A minibinder for a cyclic nucleotide-binding domain-containing protein

The surface covered by this binder was a largely hydrophobic stretch of strand, together with its neighbouring loop and helices, on a cyclic nucleotide-binding domain-containing protein from Comamonadaceae. All structures and shifts in binding described here came from computation, and none was checked by experiment.

Target sequence: MLHTDPLEITDLRERAARLLMHAAPLAELQFDEALRVIDAMEPVFVRTGLIVMEEGESDDSDYMALVLEGDVRAESGTGVTGEEVVVSMIGPGSLIGEMGLIDGSPRSATCTALTDLKLATLSRGALMGLIQTHPGTAARLLLAISKGLADRLRESNRRLRTLTQVTRAVQRELNATHAINQRLLENGA

Starting binder, 64 residues: GEEARIREIAERYPWQVAFDYVAARARRSPRPPRRGSLSGPERARLRDVDTTAEYYREYLELVR

In silico complex, binder last:
């Protein structure tokens, strides 16, 4: 009977690289390229219940995070009265904050730790360093990030089209009601 | 000695050792207040993410 080594140490670096490949499944990152990206990142731990990134914050928006362990709740629209709050659940293998990494724009959502989190964070400085030392790897990573952004844009456009359809239907009903009221006022005179 | 063994393990498994250190350090720290109860500058100084990045830099000095 074969026995495993009694000392089991999970190679979190290699696990993180495999998760990064999963986050960008069509980016064609090879395992050695994913390891190279992970080596440019920093480990970050966040206790359950704490905010990782806050919507609208611009002071600390020049990095992105890969979720290695735990679950994140992302909420947008929280600071706008009457706007629908959009909620997403994010788990291991997902990226958050990539828009800020690309252009330093304010955070687009509030990300809260639902559990204790282990994150790998990539700063803009580290990204620029990777562009200099391994431009092919950086290009594939940026292509993966760009695809994710394009997918989010398509979803946002779809939601906007739905809202536009509802608004037009409400406007048509208001116009019909207005026409009826005008006829009643004219006939009542 | 023990320091050399720790550095050898940290060199072999840098992410595991770093995360173990940072997580233990963070759990020993007081939980920060919710961000909504603080001013912008106070929130920036007390964000748990910023504190954990400081612990990682502390770790790097220890294994140097």

At the outset, the binder's second helix set Trp15 among target Ile38, Met41, Pro43 and Leu68, with Phe19 alongside. A long loop and the third helix added further contacts. Each step mutated the best design so far, called the reference, and was compared with it.

1. Q16E/G40D/R47G ranked worse than the starting design. Binder Gln16 had only grazed target Ile9, Thr10 and Leu12, and Gly40 had no lasting partner, but the binder's Arg47, in the loop, had formed a salt bridge with target Glu57. Removing that charge pair may have mattered, although the variant could not be placed reliably.

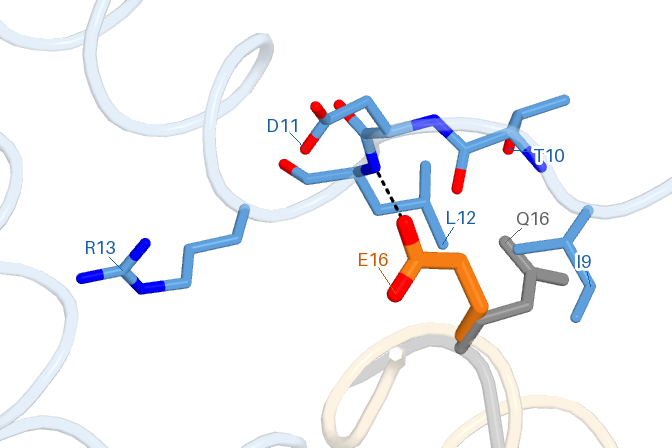
Q16E near target Ile9 through Arg13, with the old side chain gray, the new one orange and target residues blue. Dashes in these pictures mark polar contacts in a single prediction; the description keeps to bonds found in a majority of the models.

2. With T52F/Y56H, predicted binding was weaker. In the binder's third helix, Thr52 had hydrogen-bonded to the backbone of target Phe45, and Tyr56 had rested on target Glu42 and Pro43. Phenylalanine has no hydroxyl and histidine offers a smaller ring, but the new binding mode was too uncertain to show either effect.

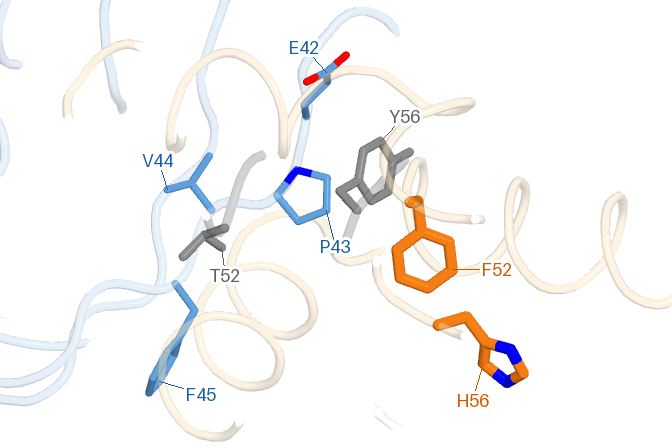
T52F/Y56H laid onto the earlier pose, beside target Glu42 through Phe45.

3. R43A/D50S/T52I left computed binding about level, and the reference stayed. Binder Ser50 removed a like charge near target Asp60, Ile52 lost threonine's hold on the strand, and Ala43 only brushed target Val44. The binder shifted, bringing its Leu38 onto target Val44 and Tyr63, so gains and losses may have cancelled.

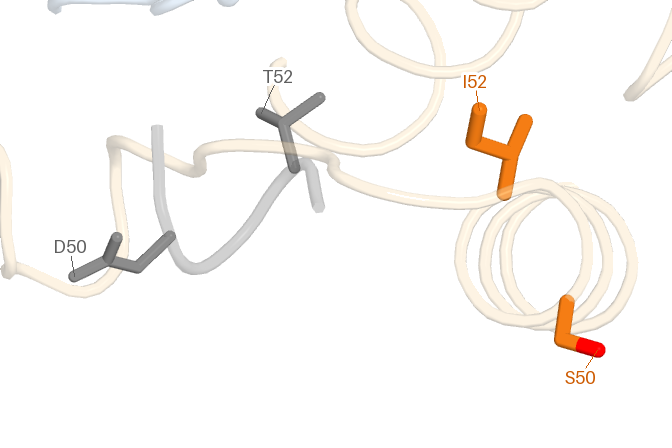
T52I and D50S, with the old binder laid onto the new pose.

4. P30I/Y56L was far less likely to bind, by the model. The backbone of binder Pro30 had hydrogen-bonded to target Arg47. Replacing proline may have loosened the loop, while leucine removed the aromatic ring that had covered target Pro43. No dependable pose emerged to separate these possibilities.

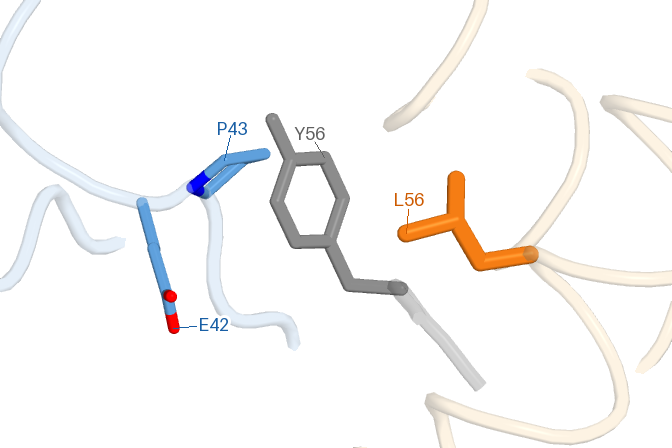
Y56L beside target Glu42 and Pro43.

5. Computed binding went down with R35Y/R47S/D48F. These binder loop residues had made salt bridges with target Glu54, Glu57 and Arg47, respectively. Their neutral replacements could not pair those charges, a plausible cost, though the variant's position on the target remained unresolved.

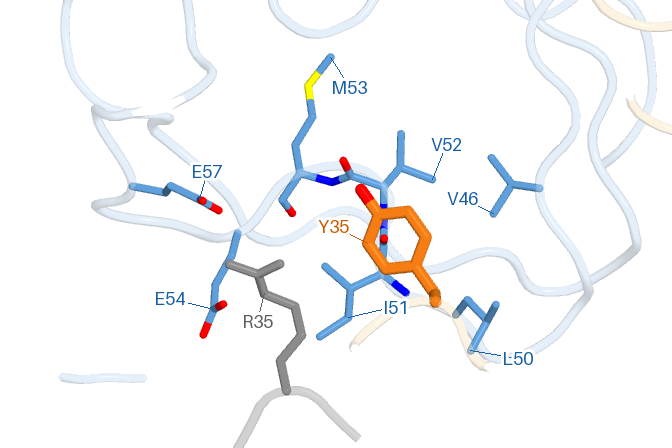
R35Y laid onto the earlier pose, near target Ile51, Glu54 and Glu57.

6. P30W/Y56H ranked far worse. As in step 4, the binder lost both the proline beside target Arg47 and the tyrosine over target Pro43, and could not be positioned with confidence. Different replacements faring alike suggested that at least one of the original residues was useful.

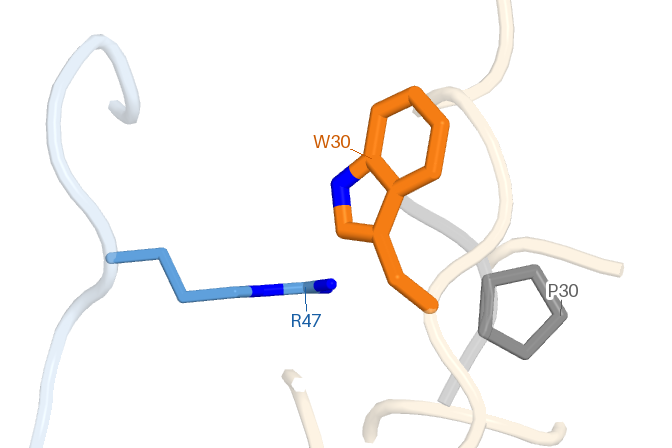
P30W laid onto the earlier pose, beside target Arg47.

7. A23W/T52M was expected to be a weaker binder. Binder Ala23 and Thr52 had both met target Phe45, from different helices. Tryptophan may have been too bulky for alanine's place, and methionine could not supply threonine's hydrogen bond, but there was no trustworthy pose to inspect.

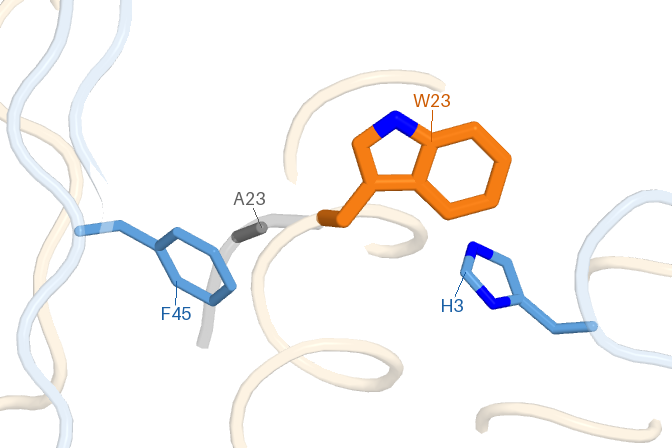
A23W near target His3 and Phe45.

8. Y13F/R43E made little difference to predicted binding and was not kept. Binder Phe13 lay against target Ile9 as tyrosine had, suggesting that this contact did not need the hydroxyl. Binder Glu43 reached target Val44, and a shift in pose traded the grip of binder Thr52 for more packing by the second helix.

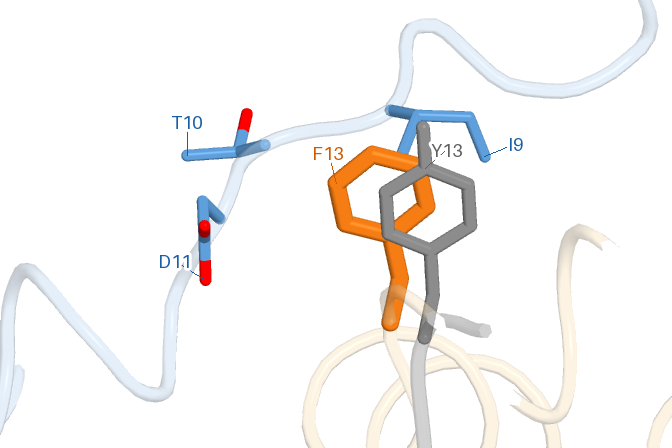
Y13F beside target Ile9, Thr10 and Asp11.

9. D20R/G40R ranked better and became the reference. Neither binder position held a steady target contact before or after. The pose shifted, bringing binder Gln16, Ala18 and Val22 onto target Leu12, Pro43 and Phe45, respectively. Added positive charge may have suited this acidic target, but step 8 had shifted similarly without benefit, so the contacts did not explain the gain.

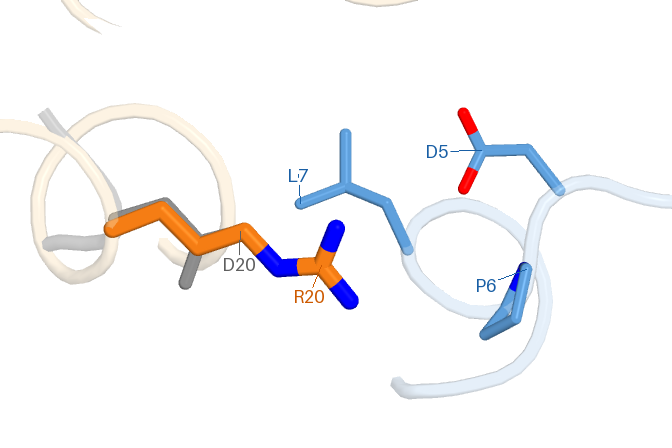
D20R near target Asp5, Pro6 and Leu7.

10. With V22L/E42L, predicted binding was far stronger, and both mutations were carried forward. In the second helix, binder Val22 had touched only target Phe45, whereas leucine also reached Pro43 and Val44. In the loop, binder Leu42 kept a backbone hydrogen bond with target Phe45 and added packing against it. Both leucines plausibly buried more of the hydrophobic strand, though their contributions were not separated. Binder Ser37 also gained a backbone hydrogen bond with target Ile51.

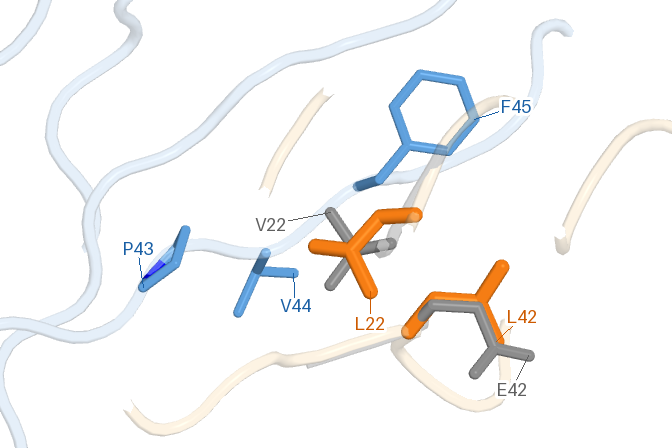
E42L and V22L beside target Pro43, Val44 and Phe45.

11. R20Q/L22Y sent computed binding sharply down. Binder Arg20 had by now settled against target Leu7, and glutamine gave that up. Tyr22 retained only target Phe45, and the backbone bonds from binder Leu42 and Ala44 to the strand disappeared. The larger ring may have fitted poorly and disturbed the loop.

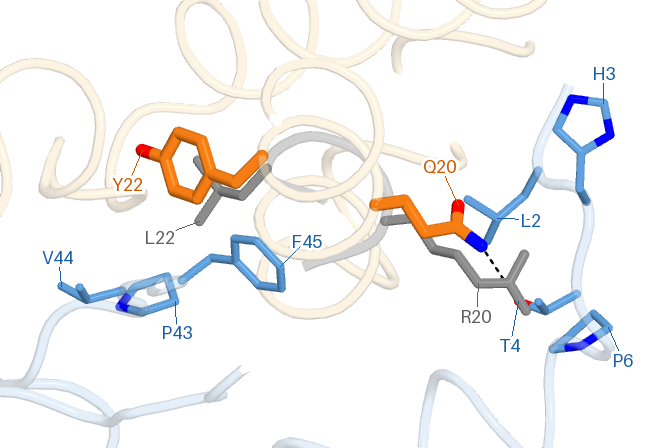
R20Q/L22Y with target Thr4, Pro6 and Pro43 through Phase45.

12. R20D/L22A was expected to be a much weaker binder. Binder Asp20 lost target Leu7, while Ala22 reached target Phe45 but no longer Pro43 or Val44. The loop also lost backbone bonds to target Ile51. Together with step 11, this suggested that leucine's size suited position 22, although Arg20 was removed both times.

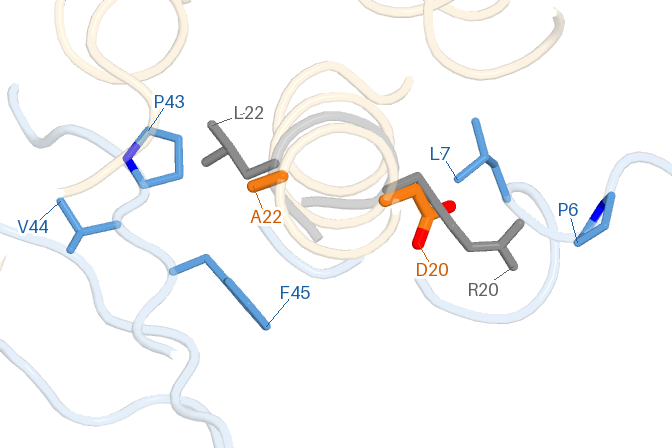
L22A and R20D with target Pro6, Leu7 and Pro43 through Phe45.

13. S37N/L46K was less likely to bind, by the model. In the binder loop, Ser37 had paired its backbone with target Ile51, and Leu46 had leaned on target Pro43. Neither replacement kept a lasting contact. Lysine's charge probably suited that nonpolar spot poorly, and asparagine may have altered the loop's shape.

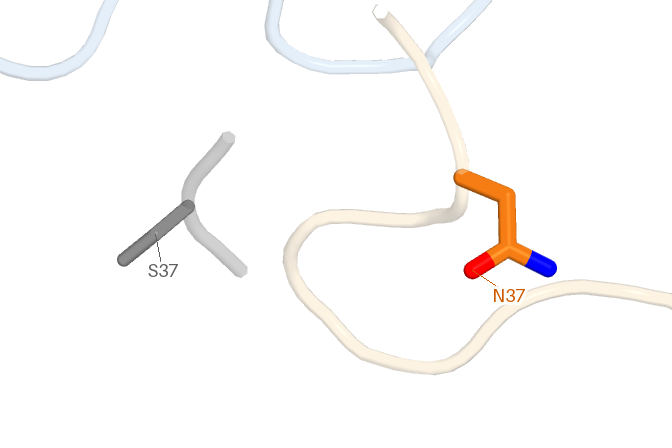
S37N, with the old binder laid onto the new pose.

14. Computed binding went up with Q16T/L38F/P41L, which became the reference. Binder Thr16 preserved hydrogen bonds to the backbone of target Thr10 and Leu12, while its packing moved to Leu7. Binder Leu38 had touched target Ile51, whereas Phe38 settled among Val44, Asp60, Tyr63 and Thr121. Binder Leu41 covered target Val44, Val46 and Val52, where proline had hardly reached the strand. Backbone pairing with target Ile51 passed to binder Arg34. Fuller hydrophobic coverage was a likely benefit, but no mutation was tested alone.

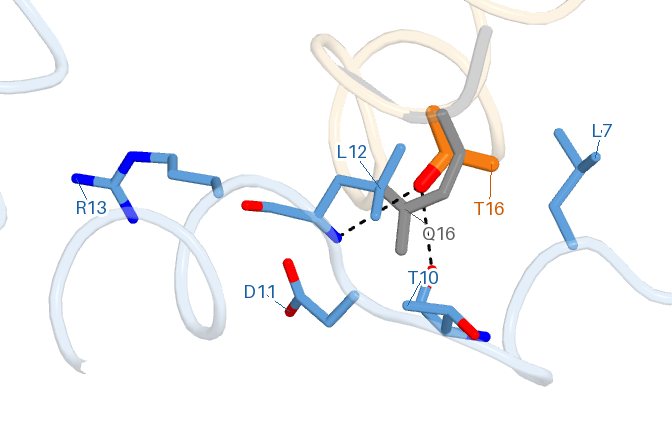
Q16T near target Leu7, Thr10 and Leu12.

15. A18W/R34Y/V63R ranked far worse. Binder Ala18 had sat against target Pro43, Arg34 had hydrogen-bonded to the backbone of target Gly49 and Ile51, and Val63, in the third helix, had met target His3. Each replacement made only glancing contact, and binder Arg35 lost its salt bridge to target Glu54. Tryptophan may have lacked room, and tyrosine may have unsettled the loop.

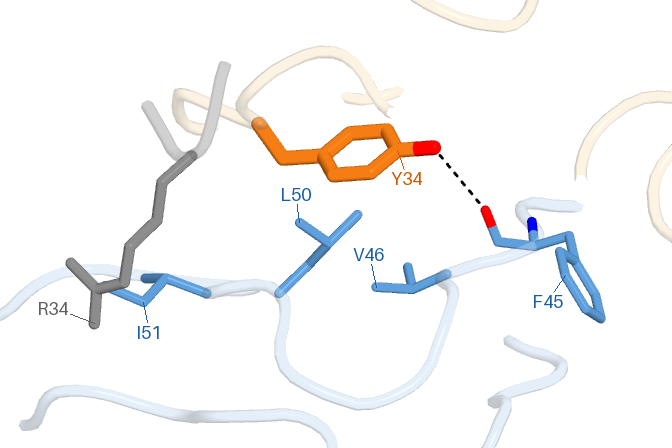
R34Y near target Leu50 and Ile51, with the old binder laid onto the new pose.

16. For F19M/L42I, predicted binding was weaker. Binder Met19 kept most of phenylalanine's partners but lost target Leu68, and Ile42 lost the backbone hydrogen bond with target Phe45. A flexible chain may have filled the site less well than a ring, and isoleucine's branch near the backbone may have hindered the loop's approach.

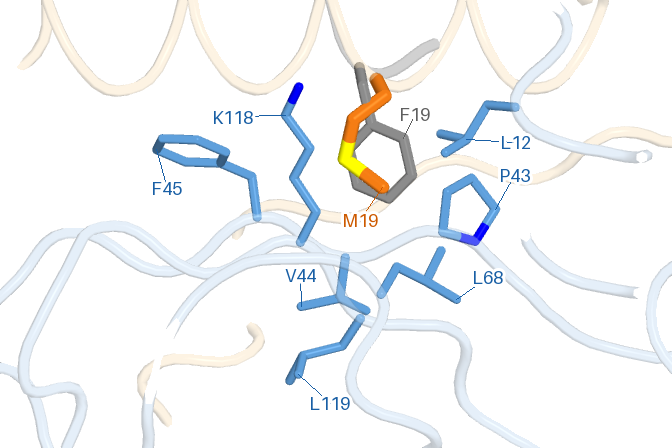
F19M among target Leu12, Pro43, Phe45, Leu68 and Lys118.

17. By the model, F19L/P32Q/R43L was much less likely to bind. Binder Phe19 had filled the site between target Leu12, Pro43 and Leu68, while loop residues Pro32 and Arg43 had rested on target Leu50 and Val44. Losing the aromatic ring and the rigid proline could both have hurt, but without a reliable pose the cause stayed open.

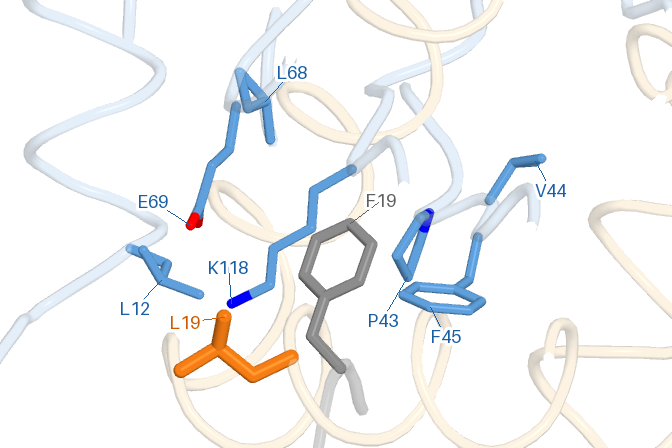
F19L laid onto the earlier pose, among target Leu12, Pro43, Leu68 and Lys118.

The best design overall came from step 14 and carried Q16T/D20R/V22L/L38F/G40R/P41L/E42L. It ranked far better than the start, and its interface was predicted with confidence.

Final binder: GEEARIREIAERYPWTVAFRYLAARARRSPRPPRRGSFSRLLRARLRDVDTTAEYYREYLELVR

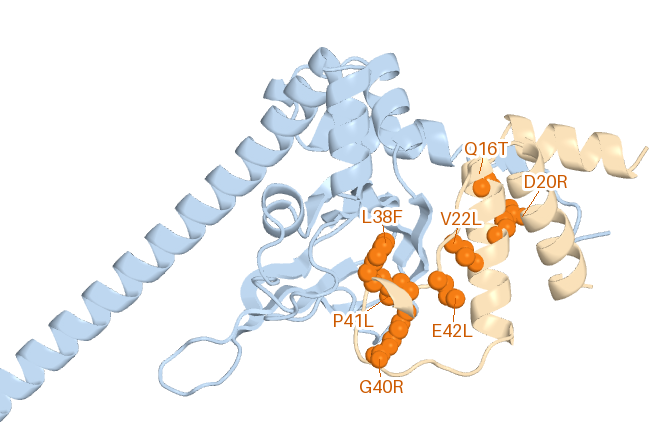
The final complex, with the target pale blue, the binder pale orange and the side chains that differ from the start as orange spheres.

The predictions favored a binder that covered the target strand around Pro43, Val44 and Phe45 with both a helix and a loop. On the binder's helix, that meant aromatic Trp15, which was never varied, and Phe19, small alanines at 18 and 23, and leucine at 22. Thr16 supplied hydrogen bonds to the target backbone, and Arg20 lay against target Leu7.

In the binder's loop, they favored hydrophobic side chains at 38, 41, 42 and 46, backbone pairing through Arg34, Leu42 and Ala44, and arginines at 35 and 45 opposite target Glu54 and Glu42. They disfavored variants with tryptophan at 18 or 23, tyrosine or alanine at 22, no ring at 19, lysine at 46, or replacements for Pro30 or Pro32. Because the mutations always came in groups, each preference for a single position remained an inference.